Researcher: The target is a TNase-like domain-containing protein from Hyphomicrobiales.

Target sequence: MRVEVVTSTTFRDVETKQLYRLYGVDACDANQTATFGKQTWPCGVVATAWLVNVTLNRWVACTPIRQTETLKLGRCATGEIPDLAAEMLKLGHAITLPSPEDRLIPTYAQLEKDARAAYRGIWASSFQMPWTFRQQASPPNKP

Starting minibinder sequence: MKKYYNFAGVKLDDNFSIESIKAMTEEEFEKFIEEQLELNKYSEEMIEIAKDLSKLHKYLQAAR

Predicted structure:
Amino acid sequence: MRVEVVTSTTFRDVETKQLYRLYGVDACDANQTATFGKQTWPCGVVATAWLVNVTLNRWVACTPIRQTETLKLGRCATGEIPDLAAEMLKLGHAITLPSPEDRLIPTYAQLEKDARAAYRGIWASSFQMPWTFRQQASPPNKP
Amino acid sequence: MKKYYNFAGVKLDDNFSIESIKAMTEEEFEKFIEEQLELNKYSEEMIEIAKDLSKLHKYLQAAR
Repeated sequence: MRVEVVTSTTFRDVETKQLYRLYGVDACDANQTATFGKQTWPCGVVATAWLVNVTLNRWVACTPIRQTETLKLGRCATGEIPDLAAEMLKLGHAITLPSPEDRLIPTYAQLEKDARAAYRGIWASSFQMPWTFRQQASPPNKP
Repeated sequence: MKKYYNFAGVKLDDNFSIESIKAMTEEEFEKFIEEQLELNKYSEEMIEIAKDLSKLHKYLQAAR
């Protein structure tokens, strides 16, 4: 499929309008920043730009792992990148999710550990977990 | 050969966003990127970011 990038981890099939999310990972939201000392950098924009660059004018093939009526969570590839989520983890543009149902690909945890140990991408900086950042932008409801 | 970067010490202008990049003309974007490259002394990390941002700008212009 050809895709329109929506967020740093989501994109839409331009023909069917089907929304896809990269399985097992999360990344900075579009307005999220990370810090190194007193410097900030827009980790959301950088991750989104990367996803655009690797998918632009490329055929994207996804194998769904989980889905709803409106969203497919899958492992996605291009001709140059056999697993987009894995490559994001290697670069430090993405992190793994904590819930067991989001951790069915055990190599992702190792790729994250390698990126963290090498201080790649966001791992060279201080950042909020993307799900924590989103909660602060939308205050939690009562239990 | 793929290179992996950390972005420690990269300085980027706080005012840019996907929307601000989309709004730039080609001339404005080229000036903006040159300013970011100069700010970071043309570090390898900033050169890679600049390449990605340049592709994003072209993508956003083509989507009008």

Modeller: Every structure and binding outcome here is a computed prediction, not a measurement.

Researcher: The first round is L56Y, in the binder's third helix, where leucine rests against target A49. Good or bad for binding?

Modeller: Bad, by prediction, so the start remains the working design. The variant cannot be placed reliably on the target. Tyrosine may be too bulky here.

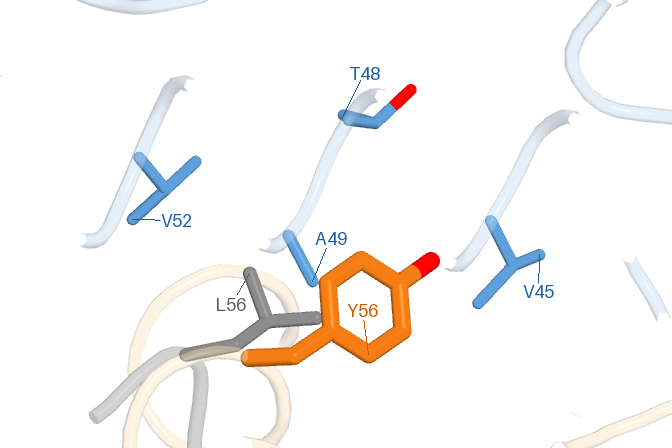
L56Y near target V45, T48, A49 and V52, with the old side chain gray, the new one orange and target residues blue. Dashes in these pictures mark polar contacts in a single prediction; the text follows the consensus of the predictions, so the two can differ.

Researcher: L56Q replaces that same leucine, while K2Q changes a loop lysine with no consistent target partner. Which way does affinity shift?

Modeller: Downward, in the prediction, again without a dependable binding arrangement. Both replacements suggest that the spot by target A49 prefers leucine's shape and nonpolar character, though K2Q could contribute.

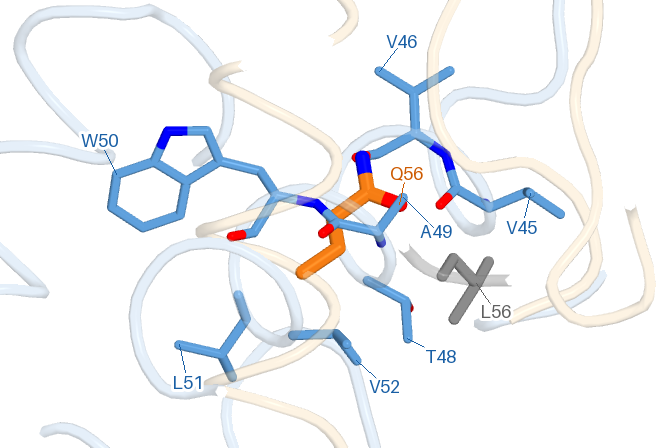
L56Q laid onto the earlier design's pose, near target V45, T48, A49 and V52.

Researcher: Y5I changes a loop residue whose backbone hydrogen-bonds to that of target G121. Y59Q replaces a third-helix ring lying against target V52 and L56. Does the pair compromise binding?

Modeller: No, it strengthens predicted binding and becomes the working design. I5 keeps the backbone bond. Q59 meets target E4, V5 and V52 and hydrogen-bonds to the V5 backbone, while binder F16 gains target V45. The amide's bond may explain the gain, but neither substitution is isolated here.

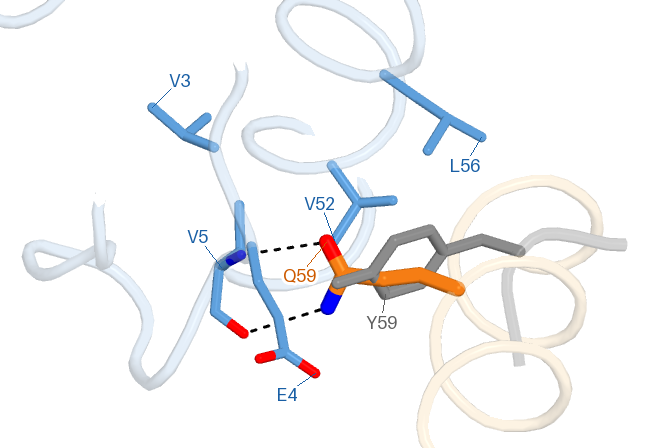
Y59Q with target V3, E4, V5, V52 and L56.

Researcher: In the third helix, D52 touches target A49, W50 and N53, hydrogen-bonding to N53, and binder L53 grazes target V45 and A49. Is D52L with L53V worth pursuing?

Modeller: Not for binding, which is predicted to stay about level. L52 loses target W50 but keeps A49 and N53, with a backbone hydrogen bond to the latter. Binder V53 remains marginal. New packing by binder I18 and I49 may offset hydrogen bonds lost by binder I5 and K55.

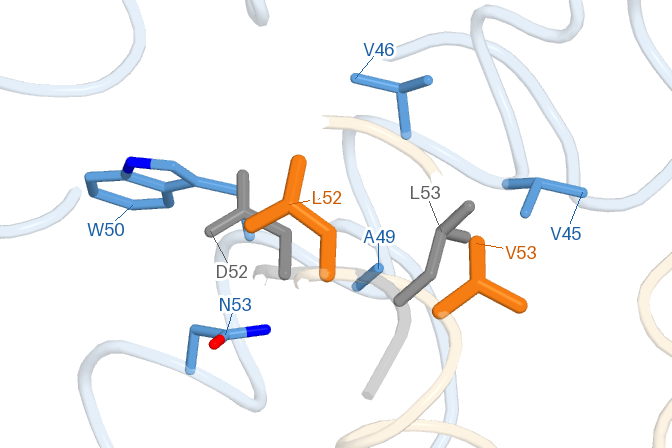
D52L and L53V with target V45, V46, A49, W50 and N53.

Researcher: Binder loop residue D14 hydrogen-bonds to target T40. K55, in the third helix, bonds to target N53 and touches target L56. Would D14P with K55A bind better or worse than the working design?

Modeller: Far better, as modelled, and both carry forward. P14 brushes target T33 and T40, and A55 sits against target V52 and N53. Proline may stiffen the loop while alanine favors the helix and fits closely, but their contributions cannot be separated.

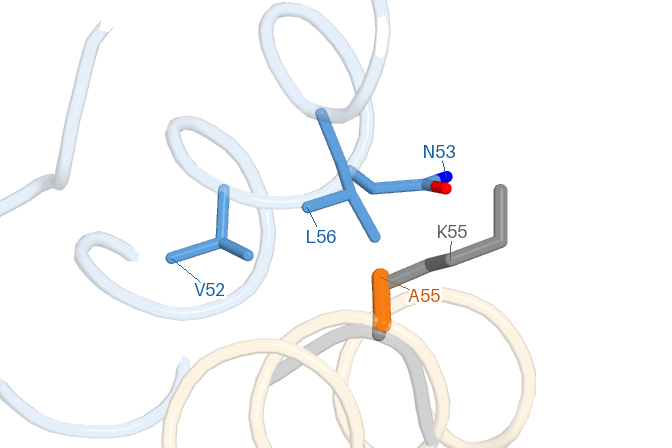
K55A with target V52, N53 and L56.

Researcher: F16L replaces a loop ring touching target P42 and V45. Good or bad for binding?

Modeller: Good, by prediction, and it joins the working design. L16 retains only target V45, while binder N6 gains a hydrogen bond to the backbone of target Y119. A smaller nonpolar side chain may let the loop settle more comfortably.

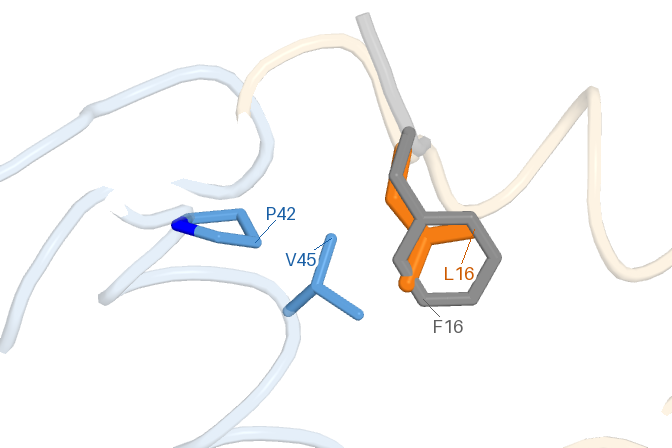
F16L with target P42 and V45.

Researcher: Y4F alters a loop tyrosine against target K90, L91 and R120, and D52N alters the aspartate against target A49, W50 and N53. Where does affinity move?

Modeller: In neither direction, as computed, so neither is kept. N52 preserves the packing and the hydrogen bond to target N53, suggesting the charge is dispensable. F4 retains only target R120.

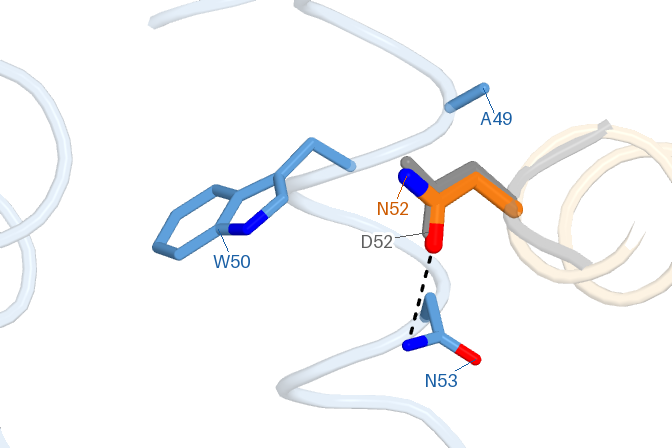
D52N with target A49, W50 and N53.

Researcher: Tell me whether A55L, replacing the alanine against target V52 and N53, compromises binding.

Modeller: Yes, predicted binding suffers. L55 touches target N53 and L56 but leaves V52. Binder N6 loses its bond to target Y119, and binder K58 loses target L56. The extra bulk may disturb how the helix sits.

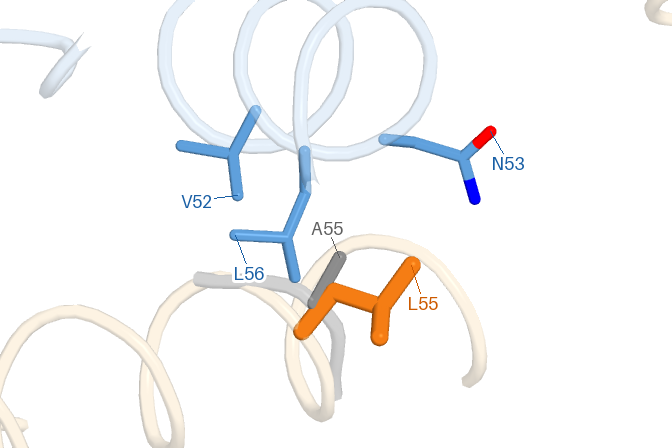
A55L with target V52, N53 and L56.

Researcher: I49V shortens a third-helix residue that only skims target V46. Is it worth pursuing?

Modeller: Not for binding; the prediction is essentially unchanged. V49 has no lasting contact, and there is probably little to lose here. Binder V10 gains a backbone hydrogen bond to target Q39 as N6 loses its bond to target Y119.

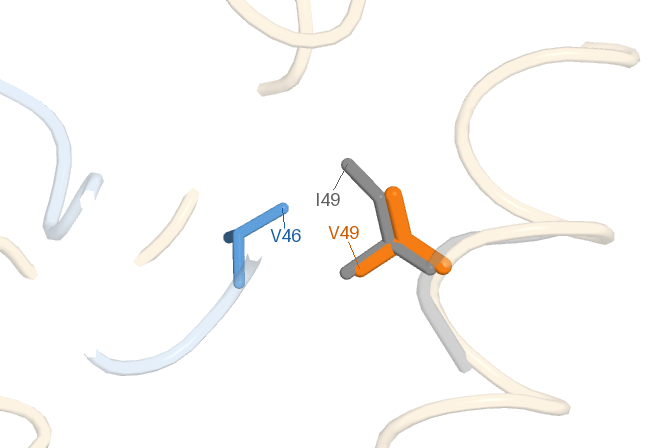
I49V with target V46.

Researcher: Would Y4F alone, at the contact with target K90, L91 and R120, bind better or worse?

Modeller: About the same, by prediction, so tyrosine stays. F4 keeps target L91 and R120, although binder N6 again loses its bond. The hydroxyl seems to matter little.

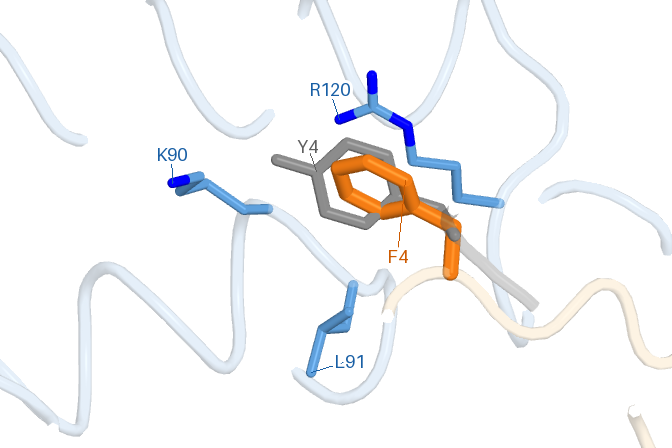
Y4F with target K90, L91 and R120.

Researcher: Binder loop residue S17 grazes target V45, and I18, in the first helix, leans on target T48. Is S17I with I18Q good or bad?

Modeller: Bad, with a large predicted loss. The binder shifts: I17 meets target P42 and V45, and Q18 meets V45 instead of T48. Binder F7 gains target P42, but contacts with target F36, L91 and Y119 are lost. Moving the nonpolar side chain along by one position may pull the interface out of register, though either substitution could be responsible.

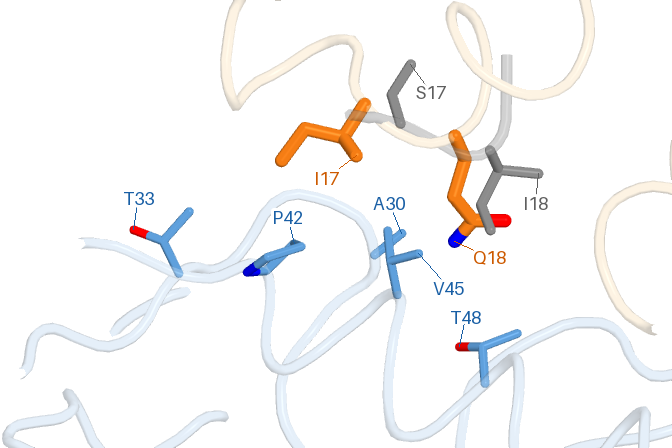
S17I and I18Q with target A30, T33, P42, V45 and T48.

Researcher: I5Y restores the starting tyrosine where isoleucine now only brushes target L91, R120 and G121. Which way does affinity go?

Modeller: Upward, as modelled, and Y5 enters the working design. Its backbone bond to target G121 returns, and binder N6 trades its bond to target Y119 for packing against R120. Tyrosine may help by shaping the loop, since its ring shows no clear target contact.

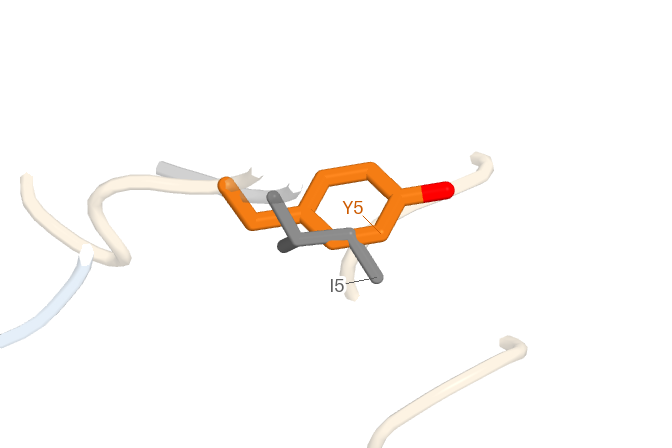
I5Y, with no target residue near enough to be drawn.

Researcher: Binder P14 now rests on target T40. Does P14F compromise binding?

Modeller: Yes, severely, in the prediction. F14 still touches target T40, and binder L16 and I18 add contacts, but N6 loses target R120 and A124. Losing proline's constraint or accommodating a large ring may distort the loop.

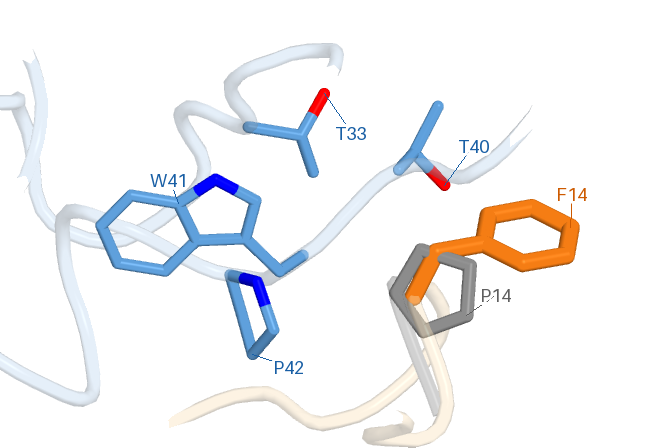
P14F with target T33, T40, W41 and P42.

Researcher: A55G removes the methyl facing target V52 and N53. Is it worth pursuing?

Modeller: No, it is expected to bind worse. G55 only skims target V52, N53 and L56, and binder N6 loses target R120. Glycine probably sacrifices both packing and helix stability.

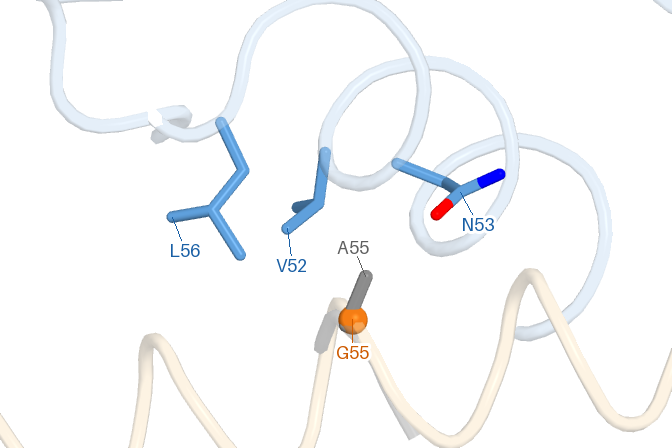
A55G with target V52, N53 and L56.

Researcher: Binder loop residue N6 lies against target R120 and A124. Would N6H bind better or worse?

Modeller: Worse than the working design, as computed. H6 touches target Y119 and hydrogen-bonds to the backbones of A118 and Y119, while binder K58 loses target L56. The new bonds apparently do not repay the lost packing.

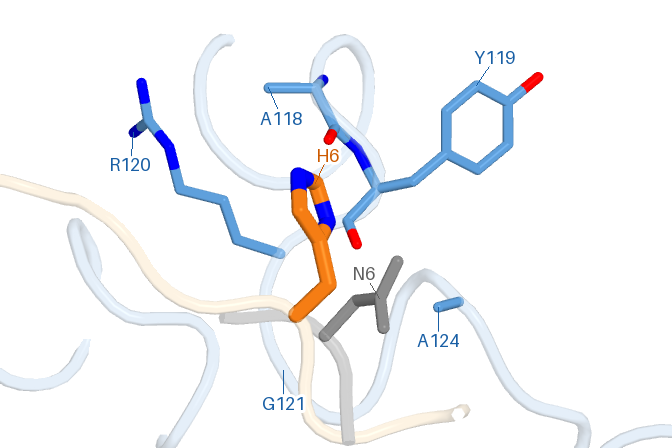
N6H with target A118, Y119, R120, G121 and A124.

Researcher: D13E lengthens a loop residue grazing target P42, and A55S adds a hydroxyl beside target V52 and N53. Good or bad together?

Modeller: Bad for predicted binding. E13 stays marginal, while S55 keeps both contacts and hydrogen-bonds to target N53. Binder K2 loses a salt bridge to target E87, and P14 loses target T40. Serine may suit the helix less well, but D13E could share the blame.

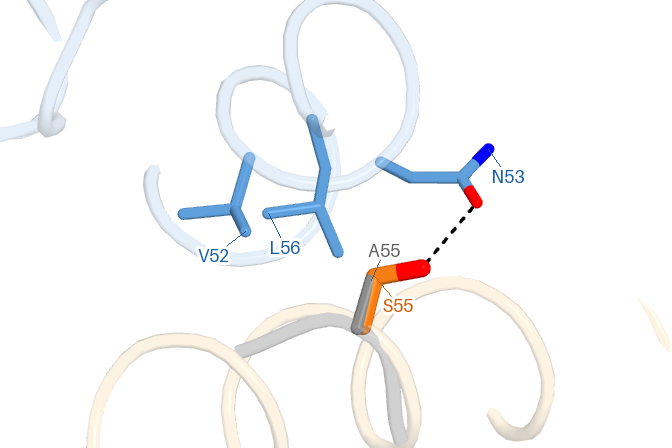
A55S with target V52, N53 and L56.

Researcher: Y4R replaces the ring against target K90, L91 and R120, and Y5I changes the residue backbone-bonded to target G121. How does affinity shift?

Modeller: It is predicted to drop. R4 merely brushes target L91, I5 keeps the backbone bond, and binder K2 loses its salt bridge. Target K90 and R120 may repel arginine, and the earlier comparison at binder position 5 also favors tyrosine.

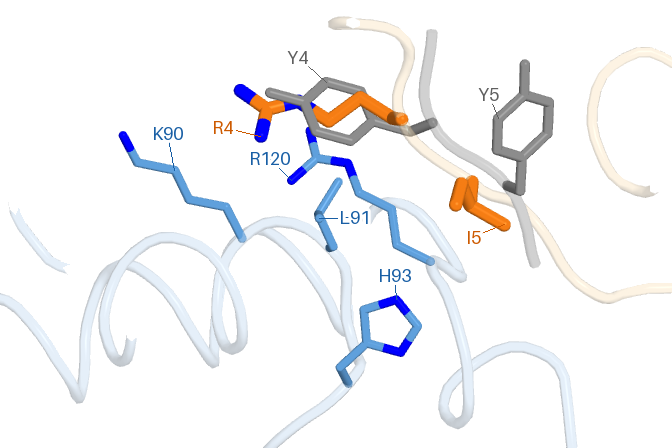
Y4R and Y5I with target K90, L91, H93 and R120.

Researcher: Which design ranks best overall?

Modeller: The one carrying D14P, F16L, K55A and Y59Q. It is predicted to bind far better than the start, with a confidently modelled interface.

Final sequence: MKKYYNFAGVKLDPNLSIESIKAMTEEEFEKFIEEQLELNKYSEEMIEIAKDLSALHKQLQAAR

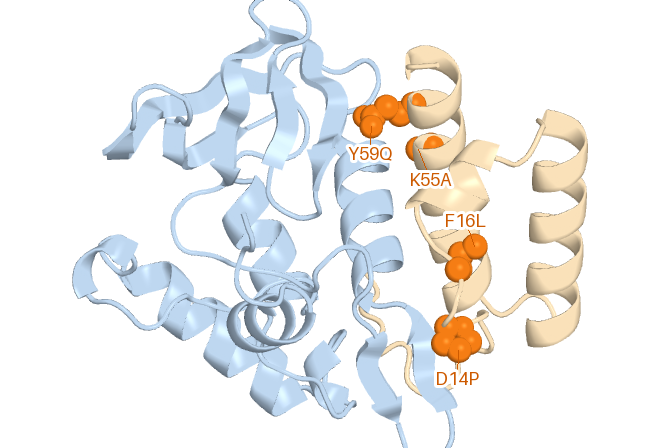
The final complex, with the target pale blue, the binder pale orange and side chains that differ from the start as orange spheres.

Researcher: What does this target want from a binder?

Modeller: Along the binder's loop, the predictions favor an aromatic ring at 4 against target L91 and R120, tyrosine at 5, and asparagine over histidine at 6. Binder F7 against target W41, V46, H93 and G121, A8 against target F36, and L12 against target P42 also carry the interface, though none is varied. Proline at 14 suits target T40, and leucine at 16 suits target V45. Isoleucine at 18 probably suits target T48, though that evidence comes from a paired substitution.

On the third helix, they favor alanine at 55 against target V52 and N53, leucine at 56 against target A49, and probably glutamine at 59 to reach the backbone of target V5. Binder positions 49 and 52 look more tolerant. The predictions argue against phenylalanine at 14, leucine or glycine at 55, and tyrosine at 56, and against assuming that an extra hydrogen bond makes up for lost packing.